# Tuning a minibinder against a Planktothrix NifU-family protein

The target was a NifU-family protein of the SUF iron-sulfur cluster assembly system, from an unclassified Planktothrix. The sequence used may represent one domain of it.

Target sequence: MNFPPSQRHISQQVILEHAQKPRHRGKTNPIHLSQEQNNPYCGDIVQLTIELDSTGDLIKDIKFEGRGCAVSMASADLMAEVLRGKTITESLLIIQDFLNLIQGNYQFNQPFEKLNVFTTIVQFPIRMKCAALSWSTLETALKSYLHNPILIECERRSHLSS

The binder was a helical miniprotein of 64 residues.

Starting design: GLSPEEALERMGISPKVIQYFKERLRQRGITEKDMSNPEIAREVLDKLLFTEEEIEEFFELLRQ

Computed backbone of the complex, before any changes:
């Protein structure tokens, strides 16, 4: 009789897959927004680049660079995977839901159920910070952009005037 | 006693995670003999997201 792997072992496998074979490592081309943050407690570093669509409202692509533990790298890759194609407003809501998930106060429904793997792995405060790093980095970038969207408008004017 | 791979199999660790374990040993130049060193083994297993309880179980199986 074969028994399925425990839920913890399945989550471990998913996280290691995204950490070791990420699909969204690199830099976007073009780069409309960029942001870097580090976790002073473990030394993880995440660098994000974001490509917006011509309206400035939709995330066309997100890519990441950096170094860190498997949890922080997998979290960045999964974040890029699920937020690509979302509006900035949608992304900020999903970021808040993810931060609640790692605090134990939320569970995703479809189509974001894959993110729930982090509830079984991030039971300790240091791993919670690893999981949160890329999401807080993106939140900072998006909130800064919403406060000063003129950076994208200036780029659009430059393109049209040349 | 059991080899590191046999210990992980006994623990019910998925074949894919065991594959990542073997790849990490190869990339780091760590031999199965090196895995008898608790400091080396704990570092390897912690980075592969094993819990302290699983790391202790691993050592119990190696001691057989």
């Amino acid at each position: 009789m074969n028994f399925p792997p425990s839920q913890r072992h399945i989550s471990q496998q998913v996280i290691l897959e995204h950490a070791q074979k990420p699909r969204h490592r690199g830099k976007t081309n073009p780069i409309h927004l960029s942001q870097e943050q580090n976790n002073p407690y473990c030394g993880d570093i995440v660098q994000l680049t974001i490509e917006l669509d011509s309206t400035g409202d939709l995330i066309k692509d997100i890519k990441f660079e950096g170094r860190g533990c498997a949890v922080s790298m997998a979290s960045a890759d999964l974040m890029a995977e699920v937020l690509r194609g979302k509006t900035i407003t949608e992304s900020l809501l999903i970021i808040q839901d993810f931060l609640n998930l790692i605090q134990g106060n939320y569970q995703f429904n479809q189509p974001f159920e894959k993110l729930n793997v982090f509830t079984t792995i991030v039971q300790f405060p240091i791993r919670m910070k690893c999981a949160a790093l890329s999401w807080s980095t993106l939140e900072t970038a998006l909130k800064s952009y919403l406060h000063n969207p003129i950076l994208i408008e200036c780029e659009r004017r430059s393109h049209l005037s040349s | 006693g059991l080899s590191p791979e046999e210990a992980l199999e006994r623990m019910g660790i998925s074949p894919k995670v065991i594959q990542y374990f073997k790849e990490r040993l190869r990339q780091r130049g760590i031999t199965e003999k090196d895995m008898s060193n608790p400091e080396i083994a704990r570092e390897v297993l912690d980075k592969l997201l094993f819990t302290e309880e699983e790391i202790e179980e691993f050592f119990e199986l190696l001691r057989q």

The site centered on a helix near the target's N-terminus, running through Arg8, His9, Gln12, Gln13, Ile15, Leu16, Glu17 and Gln20, with Val71, Ile121 and Arg127 nearby. The starting binder met it with two stretches: helix 2 with the loop before it, and the run from helix 4 through a short loop into helix 5.

All structures and outcomes here were computed from models of the complex, not measured. Each mutant was made from, and compared with, the best design so far, which I call the parent.

## The loop and helix beside target Arg8

The first mutant, p.Phe50Leu, made for a much worse predicted binder. Binder Phe50 sat in the loop between helices 4 and 5 and only grazed target Arg8 and Gln12, yet with leucine there the complex could not be modelled reliably. Such light contacts did not explain so large a loss. The ring may have been supporting the binder's own loop.

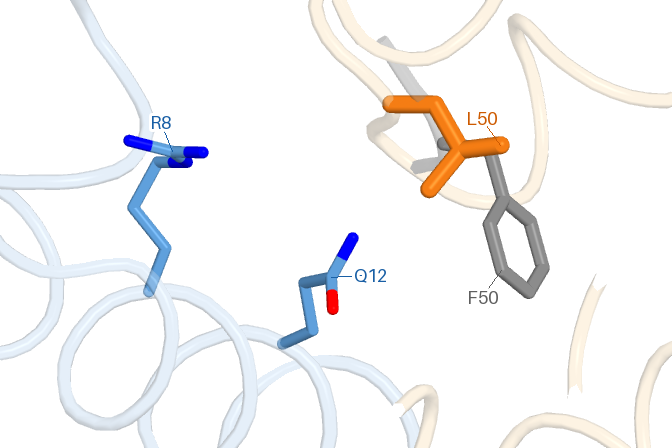
The p.Phe50Leu edit near target Arg8 and Gln12, with the old side chain in gray, the new one in orange and target residues in blue. Here and below, any dashes link polar atoms that lie close in one sampled model; only those that persist from model to model count as bonds in the text.

Against the parent, p.Glu54Ala lost heavily on predicted affinity. Binder Glu54, in helix 5, had formed a salt bridge with target Arg8 and a hydrogen bond with His9. Alanine's methyl group can make neither, and no dependable binding pose emerged. The carboxylate was probably anchoring this end of the interface.

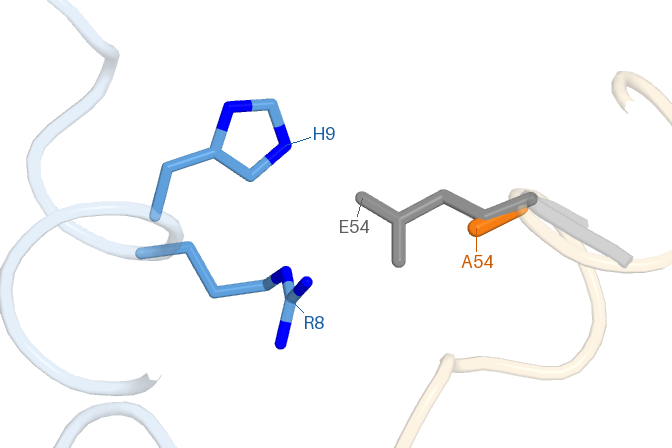
The p.Glu54Ala mutant laid onto the parent's pose, beside target Arg8 and His9.

The p.Phe50Met edit was likely a major setback. Methionine is hydrophobic and flexible, but like leucine it left the binder's placement uncertain. With two nonaromatic replacements faring so poorly, I inferred that the bulk or flat shape of Phe50 mattered more than its faint contact with target Arg8 and Gln12 suggested.

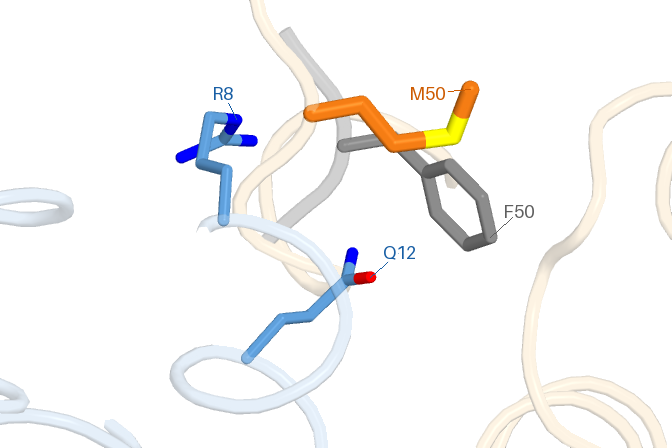
The p.Phe50Met edit near target Arg8 and Gln12.

Next, p.Leu49His gave a far weaker binder in the prediction. Binder Leu49, in the same loop, had nestled among target Ile15, Leu16, Val71 and Ile121 while its backbone hydrogen-bonded to Arg8. The histidine mutant had no trustworthy pose. A flat, polar ring was plausibly a poor match for a patch made of branched hydrocarbon side chains.

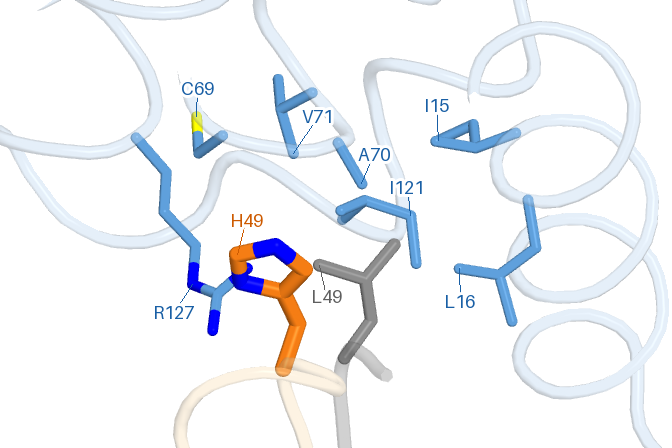
The p.Leu49His mutant laid onto the parent's pose, with target residues including Ile15, Leu16, Val71 and Ile121.

## Along the target's N-terminal helix

The p.Val17His mutant fell far behind the parent on computed affinity. Binder Val17, in helix 2, had rested against target Gln12, Gln13 and Leu16, and with histidine the model found no convincing arrangement. Glutamines have polar tips, but their methylene groups offer a greasy surface. An imidazole may have been too wide or too polar to lie against it.

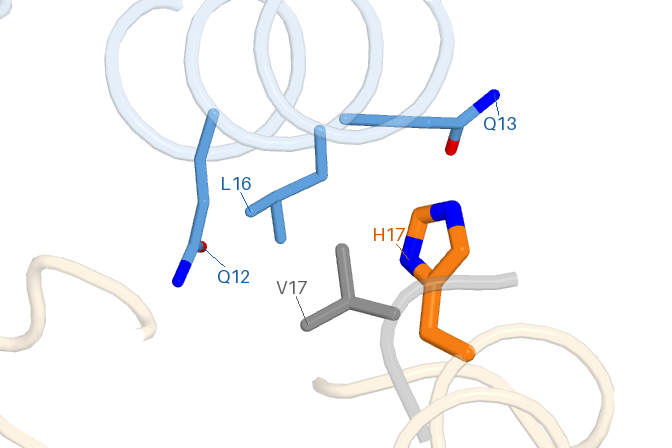
The p.Val17His mutant laid onto the parent's pose, facing target Gln12, Gln13 and Leu16.

Together, p.Val17Ile, p.Tyr20Leu and p.Leu48Ile were likely a setback. Binder Ile17 still met target Gln12 and Gln13 but no longer reached Leu16. Further along helix 2, Tyr20 had covered target Leu16, Glu17 and Gln20, whereas the smaller Leu20 kept only Leu16. In helix 4, Ile48 preserved both the backbone hydrogen bond to target Gln12 and the contact with Leu16.

Thinner coverage of the target helix could have accounted for the loss, as could a β-branched residue at position 48, since these are less comfortable in helices than leucine. The mutant did not separate the three edits.

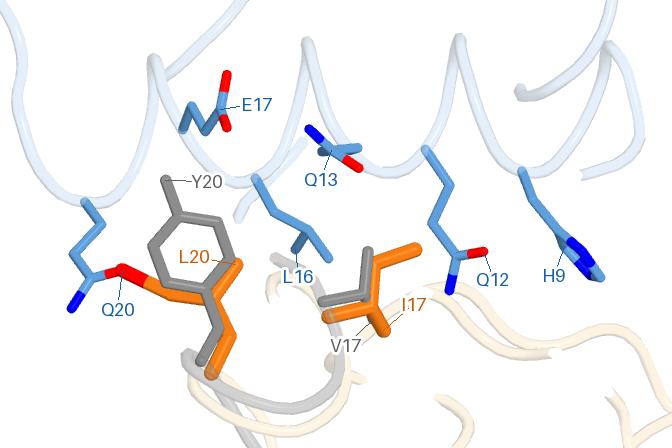
The p.Val17Ile and p.Tyr20Leu edits along target His9, Gln12, Gln13, Leu16, Glu17 and Gln20.

Combining p.Ile13Met, p.Leu48Phe and p.Leu49Ala made for a much poorer modelled binder. In the parent, binder Ile13 had leaned on target His9, Leu48 on Leu16, and Leu49 on the hydrophobic patch around Val71. No reliable pose remained to compare. Alanine at 49 would have left that patch largely uncovered, and phenylalanine at 48 might have crowded the helix, but the blame could not be assigned.

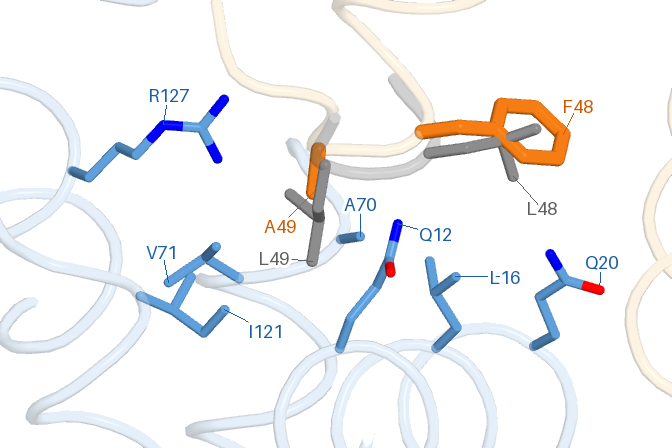
The p.Leu49Ala and p.Leu48Phe edits laid onto the parent's pose, with target residues including Gln12, Leu16, Val71 and Ile121.

On its own, p.Ile13Leu lost to the parent on predicted affinity. Binder Ile13 lay in the loop before helix 2, against target His9, and the leucine mutant could not be placed with confidence. The two residues are isomers, so shape was the likelier issue. Moving the branch away from the backbone may have altered how the loop sat.

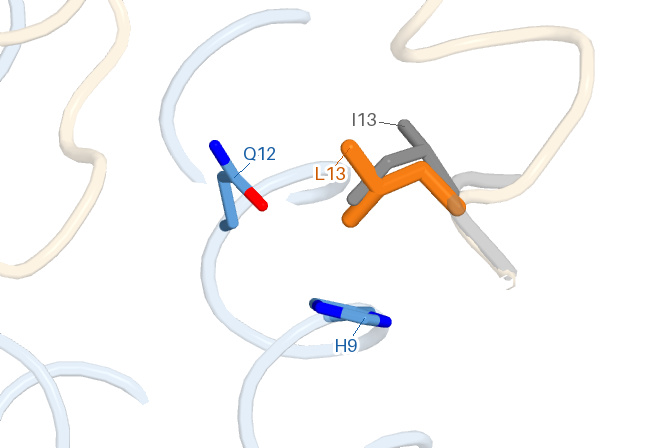
The p.Ile13Leu edit near target His9 and Gln12.

## The hydrophobic patch and the Arg8–His9 edge

The p.Leu49Tyr edit was likely a large step backward. Binder Leu49's fit among target Ile15, Leu16, Val71 and Ile121 gave way to an unresolved pose. Tyrosine is longer and more rigid than leucine, and its hydroxyl needs a partner if buried. Taken with histidine, it suggested that this patch preferred a compact aliphatic side chain to a polar ring.

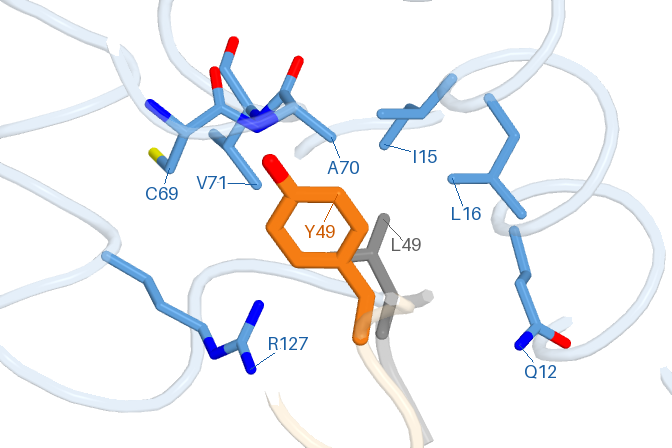
The p.Leu49Tyr mutant laid onto the parent's pose, with target residues including Ile15, Leu16, Val71 and Arg127.

Reversing a charge with p.Glu54Lys produced a far worse predicted binder. In place of the acid that had paired with target Arg8 and His9, the binder now carried a positive charge, and no credible pose was found. Repulsion may have contributed, but since neutral alanine also fared very badly, the simplest explanation was the missing carboxylate.

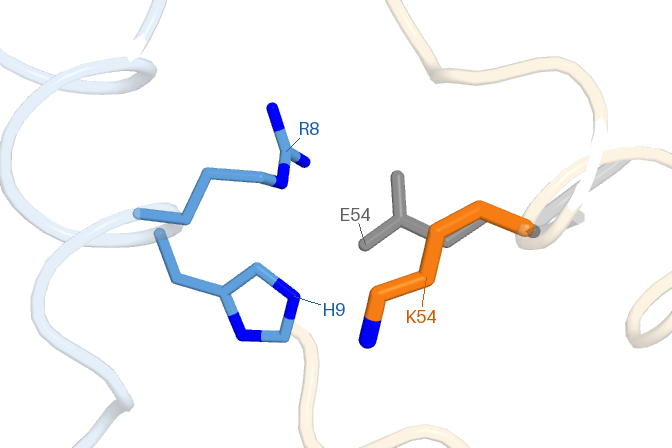
The p.Glu54Lys mutant laid onto the parent's pose, beside target Arg8 and His9.

The p.Ile13Val mutant roughly tied with the parent on computed affinity. The shorter valine only brushed target His9, while binder Phe50 settled more firmly against target Gln12. Valine shares isoleucine's β-branch and leucine does not, so branching may have counted for more here than reach toward His9. The edit was not kept, and the starting design remained the parent.

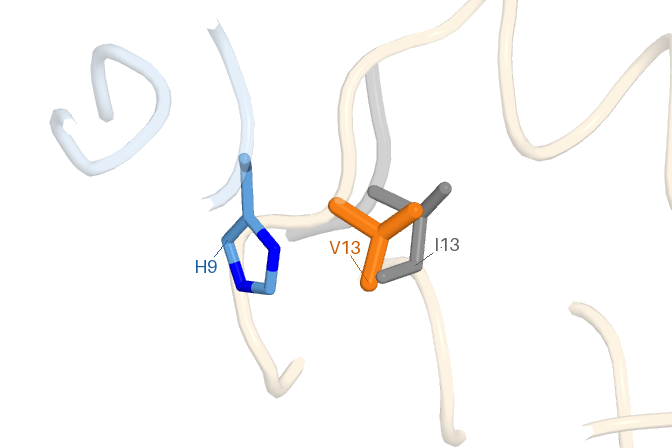
The p.Ile13Val edit next to target His9.

## Helix 4 and target Arg127

The p.Lys47Glu edit was likely an improvement. Binder Lys47, in helix 4, had made only glancing contact with target Leu16 and Ala70. Glu47 lay against target Cys69 and Arg127 and hydrogen-bonded to the backbone of Ala70. A carboxylate can accept a hydrogen bond from a backbone NH, which lysine cannot, and it probably suited the positive surroundings of Arg127, although no salt bridge was seen between them.

Other contacts shifted too. Binder Tyr20 picked up target Ala70 and Leu49 picked up Phe124, while Ile13 left His9 and Val17 left Gln12 and Leu16. This mutant became the parent.

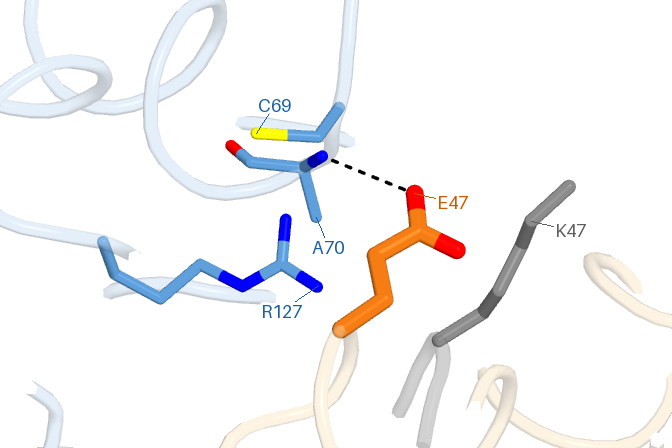
The p.Lys47Glu edit among target Cys69, Ala70 and Arg127.

## Helix 2 and target Glu17 and Gln20

Adding p.Lys16Arg, p.Tyr20Leu and p.Arg24Phe made for a better predicted binder. In the parent, binder Lys16 had touched target Gln13 and formed a salt bridge with Glu17. Arg16 kept both and also lay against Glu17, as its broad guanidinium group might allow. Tyr20 had by then been contacting target Leu16, Ala19, Gln20 and Ala70. Leu20 instead followed the helix along Gln13, Leu16, Glu17 and Gln20, with a backbone hydrogen bond to Gln20.

Position 24 stayed marginal, trading a faint contact with target Gly68 for one with Gln20. Elsewhere, binder Glu23 reached target Gln20 and the Leu49 backbone gained a hydrogen bond to Gln12, while Ser14 lost its bond to Gln13. No single edit could take the credit, and all three were carried forward. Since p.Tyr20Leu had also appeared in a losing combination, its value may have depended on the residues around it.

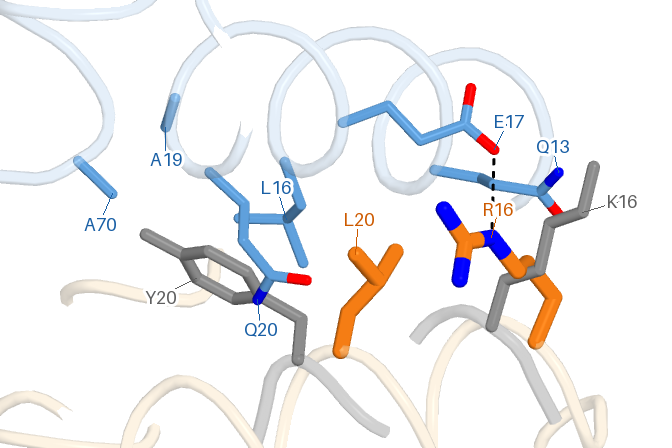
The p.Tyr20Leu and p.Lys16Arg edits along target Gln13, Leu16, Glu17, Ala19, Gln20 and Ala70.

## Across the binder's helices

The mutant carrying p.Arg16Ala, p.Glu43Phe and p.Leu49Phe lost badly to the parent on predicted affinity. Alanine removed the side chain that paired with target Glu17, and phenylalanine at 43 removed a helix 4 acid just within reach of Arg127. The third edit put a ring where Leu49 had fitted among target Gln12, Ile15, Val71 and Phe124. No reliable pose survived. The result agreed with the earlier rings at position 49, though any of the three edits could have contributed.

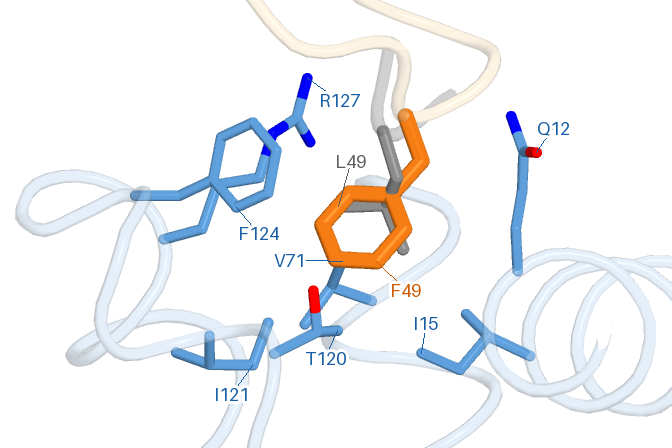
The p.Leu49Phe edit with target residues including Gln12, Ile15, Val71 and Phe124.

The p.Phe59Leu edit was likely a wash. Binder position 59, in helix 5, had no persistent contact with the target as either residue, so the hydrophobic swap had little opportunity to affect the interface. The parent kept Phe59.

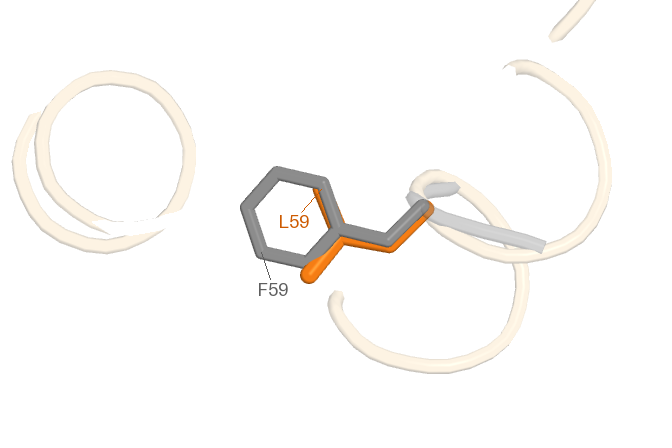
The p.Phe59Leu edit, with no target residue close enough to be drawn.

Made alone, p.Val17Ile gave a better binder in the prediction. In this parent, binder Val17 had touched only target Gln13, whereas Ile17 spanned His9, Gln12 and Gln13. The extra carbon apparently filled space along the helix while keeping the branched, nonpolar character that histidine lacked. The edit was kept. It too had been part of the earlier losing triple, a reminder that a poor combination says little about each member.

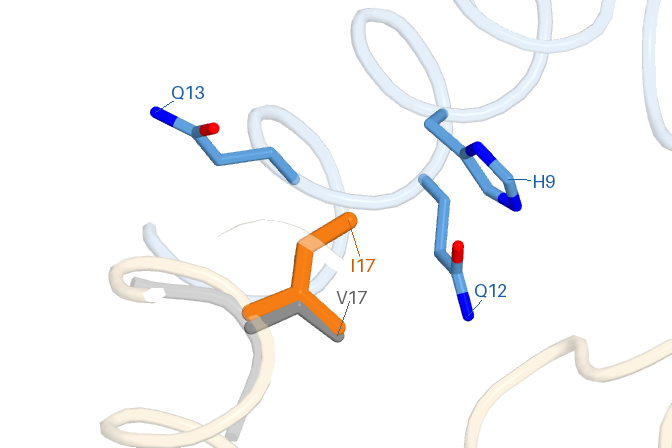
The p.Val17Ile edit against target His9, Gln12 and Gln13.

## What the target wants from a binder

That mutant was the best design overall, carrying p.Lys16Arg, p.Val17Ile, p.Tyr20Leu, p.Arg24Phe and p.Lys47Glu. It was predicted to bind far better than the start, with a confidently modelled interface.

Final design: GLSPEEALERMGISPRIIQLFKEFLRQRGITEKDMSNPEIAREVLDELLFTEEEIEEFFELLRQ

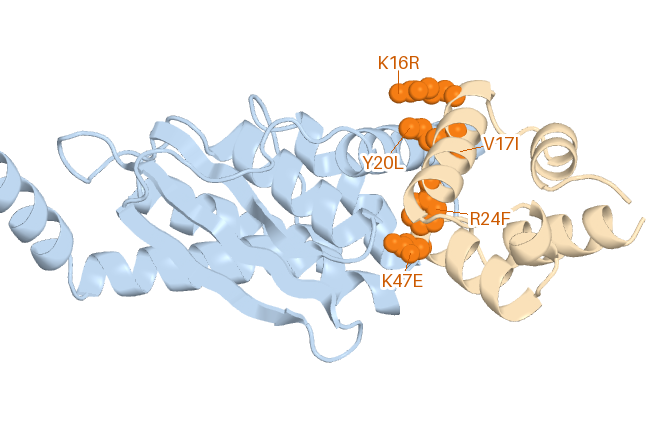
The whole final complex, with the target in pale blue, the binder in pale orange and the side chains that differ from the start as orange spheres.

The predictions favored aliphatic side chains at the center. Binder Leu49 covered target Ile15, Val71 and Phe124, and its backbone, with that of Leu48, hydrogen-bonded to the N-terminal helix. Isoleucine at 17 and leucine at 20 lined that helix from His9 to Gln20.

Around this core, the models favored complementary charges: binder Glu54 for target Arg8 and His9, Arg16 for target Glu17, and Glu47 beside the target's Ala70 backbone and Arg127. In the final model, binder Glu43 and Asp46 also formed salt bridges with Arg127, and Arg28 hydrogen-bonded to the backbone of target Gly68, though none of these was tested alone.

The predictions argued against rings at binder position 49, histidine at 17, leucine in place of a β-branched residue at 13, and any loss of the acid at 54. They also favored keeping Phe50, even though it hardly touched the target.